The target is a bacterial sigma-54 dependent DNA-binding response regulator.

Target sequence: MFQRKILIIDDEDVICKACKMVLNEQEFSCDHCLSGVEGLERVMNGSYDMLLLDMKLKDMDGMEILERVKKEKPDLYVIVITGYSTLANTVKAMKLGANDYLSKPFADHELIKAVKDLLNNDLLNKDQ

Starting minibinder: SKLLERLIEIIKNILERAAELGGDEELLKDFLEEVVKALEAGDYKKALKIIEKYLEKAMKSPNSIVVVTAVVDVKEQVKKFIKLLKQ

Backbone model:
Amino acid sequence: MFQRKILIIDDEDVICKACKMVLNEQEFSCDHCLSGVEGLERVMNGSYDMLLLDMKLKDMDGMEILERVKKEKPDLYVIVITGYSTLANTVKAMKLGANDYLSKPFADHELIKAVKDLLNNDLLNKDQ
Amino acid sequence: SKLLERLIEIIKNILERAAELGGDEELLKDFLEEVVKALEAGDYKKALKIIEKYLEKAMKSPNSIVVVTAVVDVKEQVKKFIKLLKQ
């Protein structure tokens, strides 16, 4: 049995729980961290296939986390989630290696599609 | 007050966007009515309690991410407003 593992970094507990419920229904394994420092440590030391990263964190700059994660784990998929979306912030995140970008609020199906588009393609690539 | 009117307008815009994205319109309308009533009465403790009540309802609603996110955004705006009043 193969189950993809996702880490969510967002300091709002209820948003993490809502996202986990939606993704668990899609058969993904989800953990969450409420701080950037803890989240960075867990993603660097863990075996996750994907990171869902809120850019607005109280303890760290989300762009710094994105940059460090993609430098150390370039194959890890990162979806950036934020409540403030500007063209400049979106371009910056994509230049740092973000694989997709979702502006809050987003519908359940938008999260599911973004996750499945990346992880299903990765599964096919690993078989090759 | 002018600050309160701005807060209420911001809250309305947040919840209208959530409805446009498929959030539960009746839940969002009920939330707006209850939270604005508390804010207009100056009862900020009650406004925060209403927000917590609707976070629980939002978790159980269809398209829950949209509704939860909207209620969280309202919470942050109300907290900002309360801090401005204390300055």

All structures and binding outcomes here are computer predictions, judged by how a model rates the interface, and none is measured.

## Trial 1: V68I and K75G

V68I with K75G comes out behind the starting design in the prediction. Binder Val68, on helix 4, lies against target Val14, Ile15 and Ala18, while binder Lys75 forms a salt bridge with target Glu12. The variant has no reliable pose. Isoleucine may crowd the patch, and glycine gives up the charge and tends to weaken helices.

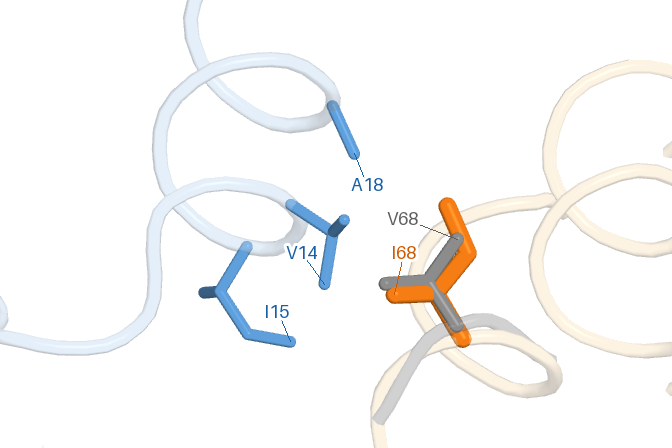
V68I beside target Val14, Ile15 and Ala18, with the old side chain gray, the new one orange and target residues blue. Each close-up shows one of several predicted models, with close polar atoms joined by dashes; the text follows the consensus of the predictions, so the two can differ.

## Trial 2: R17F and K80V

The pair R17F and K80V is inferior by the score. In the current lead, Arg17 of helix 1 rests on target Pro105, and binder Lys80 only grazes target Tyr84. The model cannot place the variant with confidence, and these modest contacts do not explain the loss.

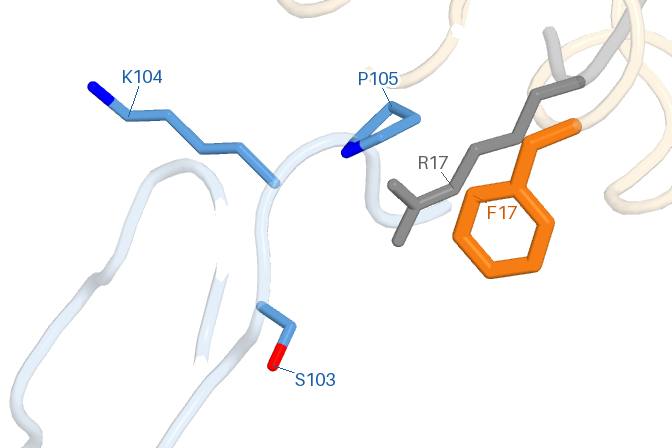
R17F near target Ser103, Lys104 and Pro105.

## Trial 3: I65K, T69K and V72N

With I65K, T69K and V72N, the design falls behind in the prediction. Binder Ile65 fills a largely hydrophobic pocket of target Ala18, Cys19, Val22, Phe106, Asp108 and Leu111. Further along helix 4, Thr69 meets target Lys104 and Pro105, and Val72 meets target Glu12 and Ile15. No dependable pose remains, plausibly because charged and polar groups are costly to bury here.

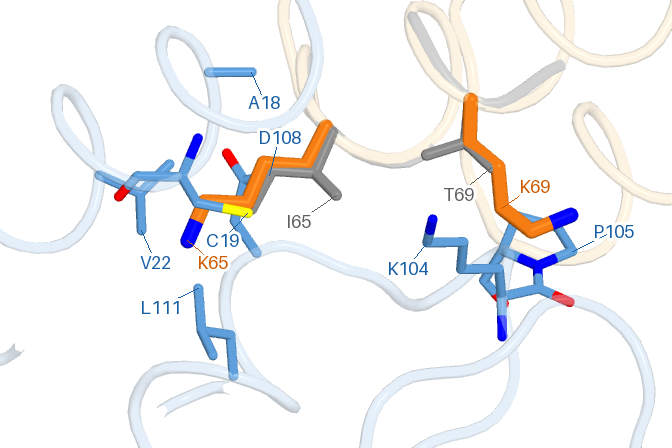
I65K and T69K, laid onto the earlier pose, near target Ala18, Val22, Lys104 and Pro105.

## Trial 4: R17Y, I65W and T69E

Combining R17Y, I65W and T69E is far inferior by the score. Binder Arg17 and Thr69 both touch target Pro105 beforehand, but the variant's placement is uncertain. Tryptophan may be too large for the pocket that holds binder Ile65, and glutamate may suit the proline surface poorly.

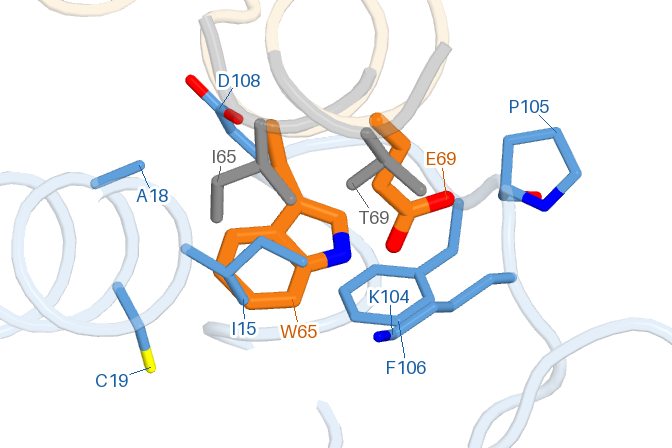
I65W and T69E near target Ala18, Cys19, Pro105 and Phe106.

## Trial 5: R17M and V66Y

R17M together with V66Y comes out behind in the prediction. The edits replace binder Arg17, against target Pro105, and binder Val66, against target Ala107, leaving no trustworthy pose. A tyrosine ring may not fit so close to the target loop, although its effect is not isolated.

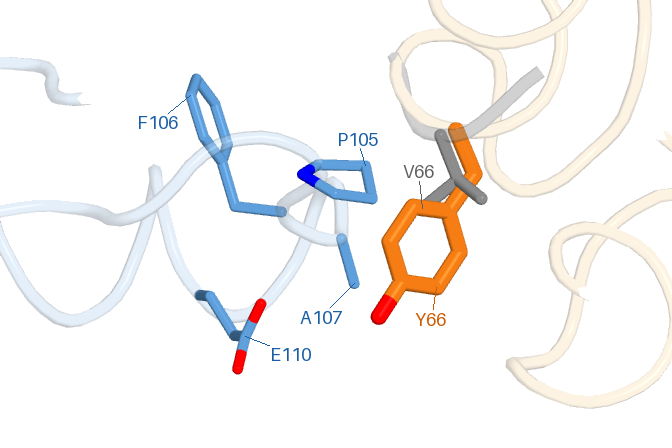
V66Y beside target Pro105, Phe106, Ala107 and Glu110.

## Trial 6: L21M, E76D and K80R

The prediction is essentially unchanged by L21M, E76D and K80R, and the edits are not kept. Binder residue 21 stays on the same target loop, shifting from Pro105 to Phe106. Binder Asp76, like the glutamate before it, puts a negative charge near target Glu12, while binder Arg80 makes no lasting contact. The swaps largely preserve the chemistry, consistent with the tie.

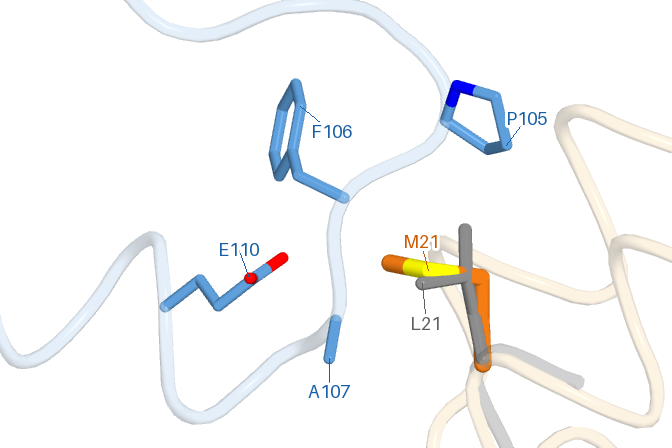
L21M near target Pro105, Phe106 and Ala107.

## Trial 7: V68R, V72T and E76R

V68R, V72T and E76R put the design far behind in the prediction. Both binder valines cover target Ile15 in the current lead, and the variant cannot be placed reliably. Arginine at 76 could relieve repulsion from target Glu12, but any benefit is probably outweighed by bringing a charge and a hydroxyl onto the nonpolar patch.

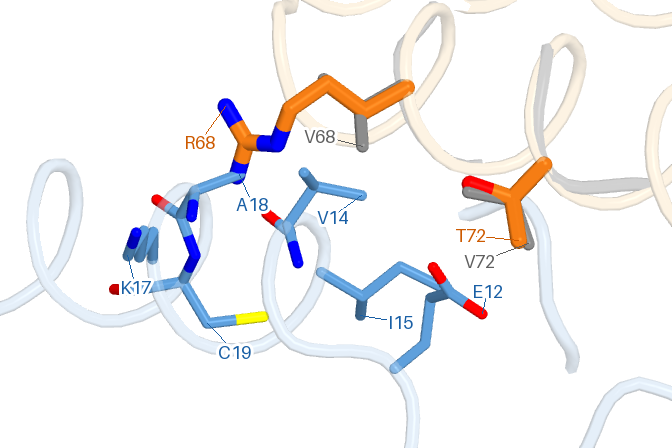
V68R and V72T, laid onto the earlier pose, near target Glu12, Val14, Ile15 and Ala18.

## Trial 8: M59E, I65R and K75E

The set M59E, I65R and K75E is markedly inferior by the score. Binder Met59, on helix 3, lies across target Lys17 and Ala18. The edits charge both this position and the pocket residue, and reverse the binder's side of the salt bridge to target Glu12. No credible pose results, and burying arginine is a likely contributor.

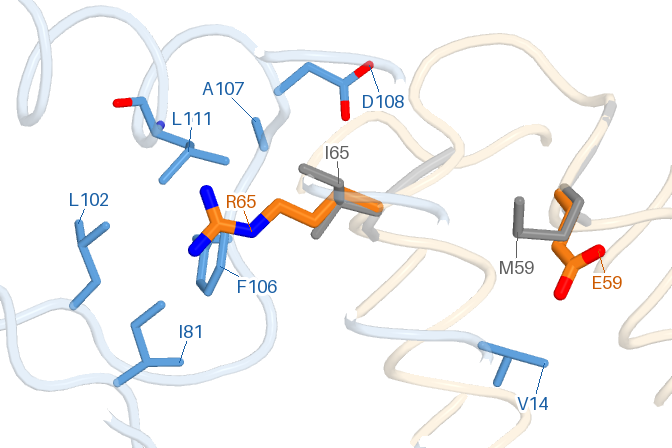
I65R and M59E, laid onto the earlier pose, with target Val14, Phe106, Asp108 and Leu111.

## Trial 9: V66W, V68Y and T69F

Introducing V66W, V68Y and T69F leaves the design far behind in the prediction. The original small side chains fit against the target helix at Val14, Ile15 and Ala18 and the target loop at Lys104, Pro105 and Ala107. The variant has no settled placement, suggesting that the rings hold helix 4 away from the surface.

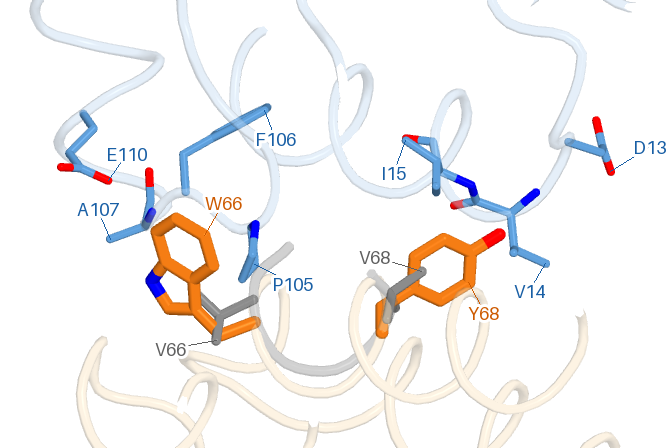
V66W and V68Y, laid onto the earlier pose, near target Val14, Ile15, Pro105 and Ala107.

## Trial 10: R17M, V66A and V72I

R17M, V66A and V72I finish level by the score and are not adopted. Binder Met17 keeps target Pro105 and adds Tyr84, Ala66 trades side-chain contact with target Ala107 for a backbone hydrogen bond to Phe106, and Ile72 retains target Glu12 and Ile15. Scattered gains, including binder Ile14 on target Tyr84, accompany losses such as binder Val68 on target Ala18. Since R17M is tolerated here, V66Y becomes the likelier liability in trial 5.

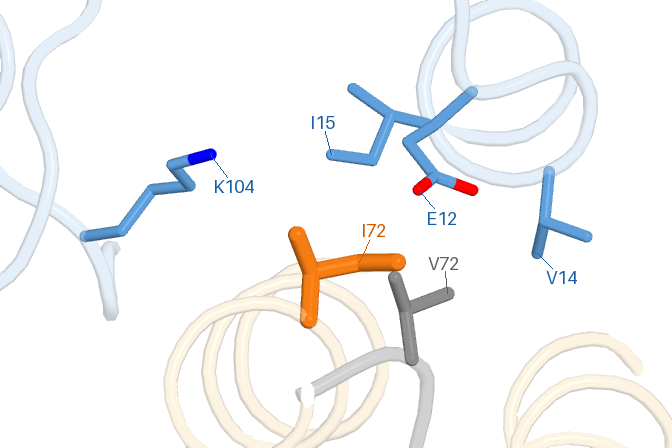
V72I beside target Glu12, Val14, Ile15 and Lys104.

## Trial 11: I65V, V66M and K75P

By the score, the variant carrying I65V, V66M and K75P is greatly inferior. Its pose is too uncertain to read. Valine may underfill the pocket, methionine adds length beside target Ala107, and proline removes the salt bridge to target Glu12 while probably distorting helix 4.

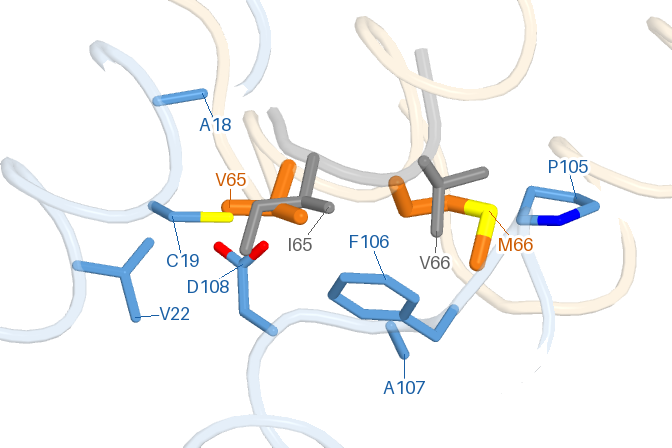
I65V and V66M near target Ala18, Val22, Phe106 and Ala107.

## Trial 12: L21Y and M59L

L21Y with M59L comes out ahead in the prediction and becomes the current lead. Binder Tyr21 rests on target Pro105, as leucine did. Binder Leu59 keeps methionine's contacts with target Lys17 and Ala18 and also reaches Val14, which binder Leu55 now touches too. Better coverage of this nonpolar patch by helix 3 may explain the gain, though the edits are not separated.

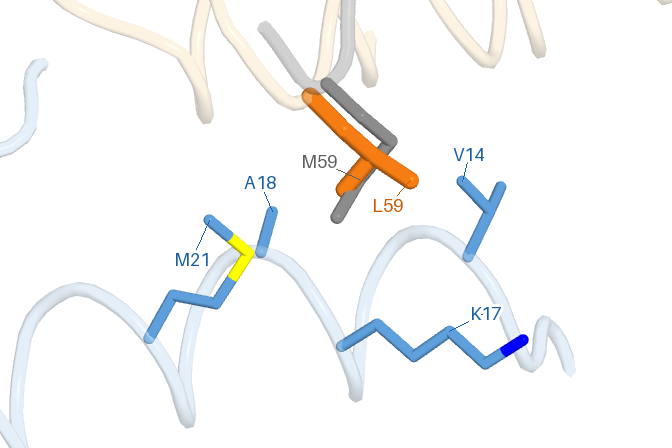
M59L against target Val14, Lys17, Ala18 and Met21.

## Trial 13: L59I, I65G and V68T

L59I, I65G and V68T together are far inferior by the score. All three binder positions touch target Ala18 in the current lead, and no reliable pose survives. Glycine would empty the pocket, threonine adds polarity beside target Val14 and Ile15, and isoleucine changes the branching at 59.

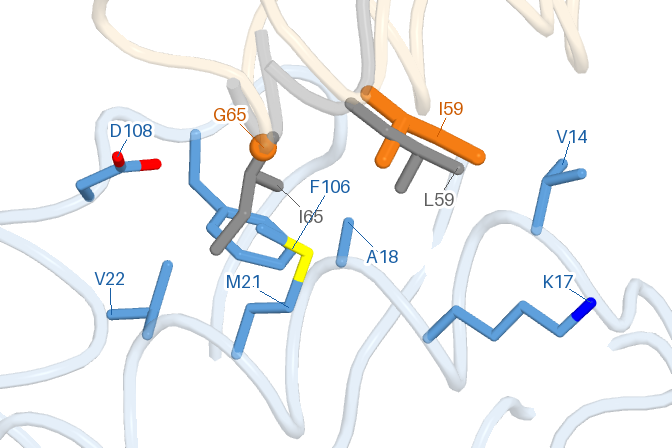
I65G and L59I near target Val14, Ala18, Val22 and Phe106.

## Trial 14: L55F, L59A and I65F

After L55F, L59A and I65F, the design is well behind in the prediction, by a large margin. The binder leucines had covered target Val14, and the model finds no convincing placement for the variant. Alanine probably falls short of that surface, while phenylalanine may be too bulky at 55 or in the pocket.

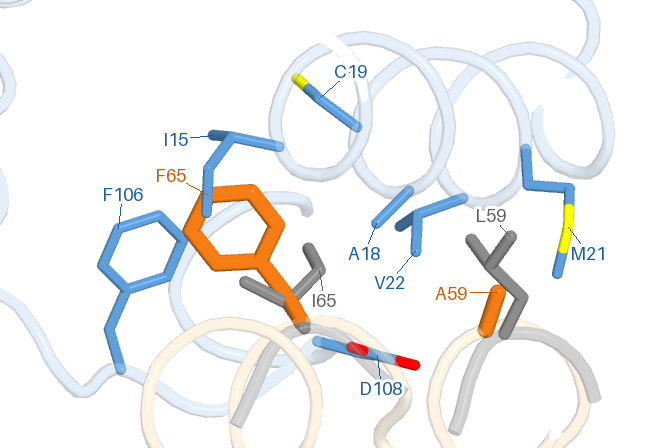
I65F and L59A near target Ala18, Cys19, Val22 and Phe106.

## Trial 15: V66P, K75E and E76Q

V66P, K75E and E76Q make no appreciable difference to the prediction, so the current lead stands. Binder Pro66 still meets target Ala107, and proline is often tolerated near the start of a helix. Binder Glu75 loses the salt bridge to target Glu12, Gln76 merely brushes that residue, and Thr69 loses target Pro105. The bridge appears dispensable here, perhaps because the repulsion at 76 disappears with it.

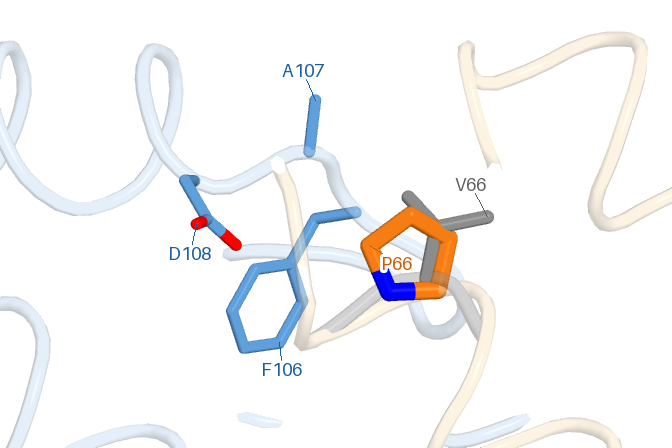
V66P beside target Phe106, Ala107 and Asp108.

## Trial 16: Y21L, S64V and I65L

Y21L, S64V and I65L come out far ahead in the prediction, and all are carried forward. The restored binder Leu21 still touches target Pro105. Binder Val64 keeps serine's backbone hydrogen bond to target Asp108 and adds nonpolar contact with Ala18. Binder Leu65 retains isoleucine's pocket partners and its own backbone bond to Asp108.

On helix 1, binder Ile10 and Ile14 gain target Tyr84 and binder Ala18 gains target Pro105, while binder Asn63 loses target Ala107. Leucine's shape and the added valine may seat the whole binder better, but no single edit can be credited.

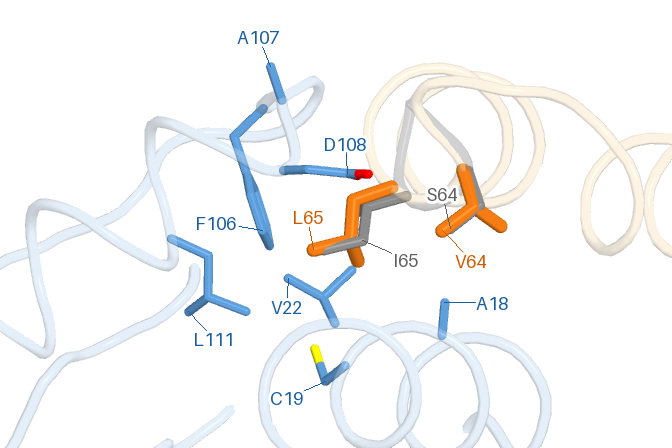
I65L and S64V near target Ala18, Val22, Phe106, Asp108 and Leu111.

## Trial 17: N13K, T69A and D73R

The combination N13K, T69A and D73R is heavily inferior by the score. In the current lead, Thr69 touches target Ile15, Lys104, Pro105 and Phe106 and hydrogen-bonds to the Phe106 backbone, whereas alanine keeps only Lys104 and Pro105. Binder Lys13 loses asparagine's contact with target Tyr84. Binder Arg73 bonds to the backbone of target Lys104, abandoning aspartate's contact and backbone bond with Tyr84. The contacts that helix 1 gained in trial 16 also vanish. The loss may reflect both the missing threonine and this retreat of helix 1.

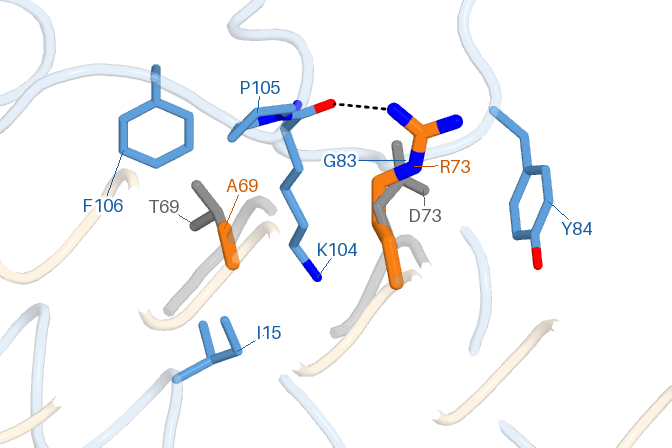
T69A and D73R near target Ile15, Tyr84, Lys104, Pro105 and Phe106.

## Trial 18: E25V, S61T and D73S

E25V, S61T and D73S prove superior by the score and are retained. Binder positions 25, on helix 2, and 61, in a loop, make no persistent target contact before or after. Binder Ser73 gives up aspartate's hold on target Tyr84 and only skims Lys104 and Pro105, so that hold seems unnecessary. Binder Glu76 leaves the like-charged target Glu12 and forms a salt bridge with Lys104. This improved pairing may account for the gain, though which edit enables it is unresolved.

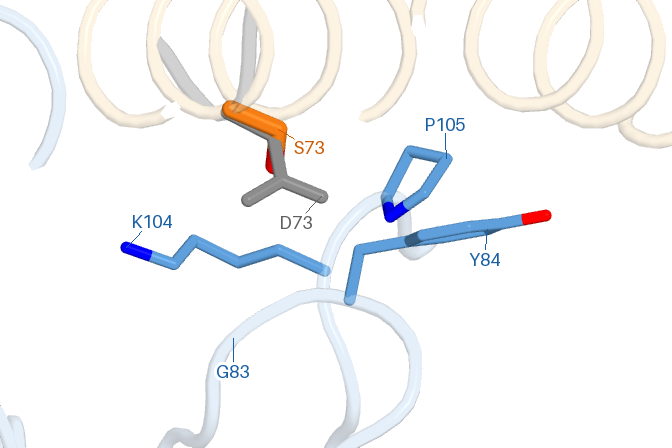
D73S near target Gly83, Tyr84, Lys104 and Pro105.

## The resulting design

The best design overall is that of trial 18, which comes out far ahead of the start in the prediction and has a confidently modelled interface. It carries E25V, M59L, S61T, S64V, I65L and D73S.

Final sequence: SKLLERLIEIIKNILERAAELGGDVELLKDFLEEVVKALEAGDYKKALKIIEKYLEKALKTPNVLVVVTAVVSVKEQVKKFIKLLKQ

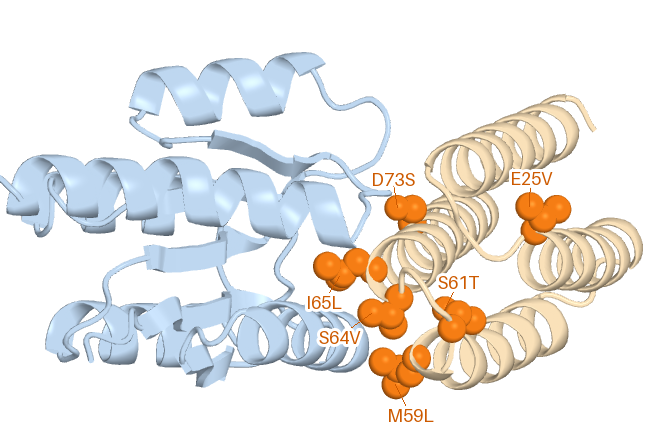
The final complex, with the target pale blue, the binder pale orange and side chains that differ from the start as orange spheres.

## What the predictions favor

The predictions favor an interface centered on binder helix 4, with leucine at 65 filling the pocket of target Ala18, Cys19, Val22, Phe106 and Leu111, and the backbone at 63 to 65 hydrogen-bonded to target Asp108. Isoleucine also serves at 65, but every variant with a smaller, aromatic or charged residue there falls behind, always alongside other edits.

Around it, the favored binder residues are compact and nonpolar: valine at 64 and 68, valine or isoleucine at 72, and leucine at 55 and 59, together covering target Val14, Ile15 and Ala18. Position 66 tolerates valine, alanine or proline, and threonine at 69 supplies both packing and a bond to the target Phe106 backbone. Binder Ile10 and Ile14 cover target Tyr84, while binder Arg17, Ala18 and Leu21 cover target Pro105.

Charges are best kept at the rim, where binder Lys75 pairs with target Glu12 and binder Glu76 with target Lys104, and a small serine suffices at 73. The predictions discourage aromatic bulk at binder positions 65, 66, 68 and 69, charges in the hydrophobic center, and probably glycine or proline in the middle of helix 4.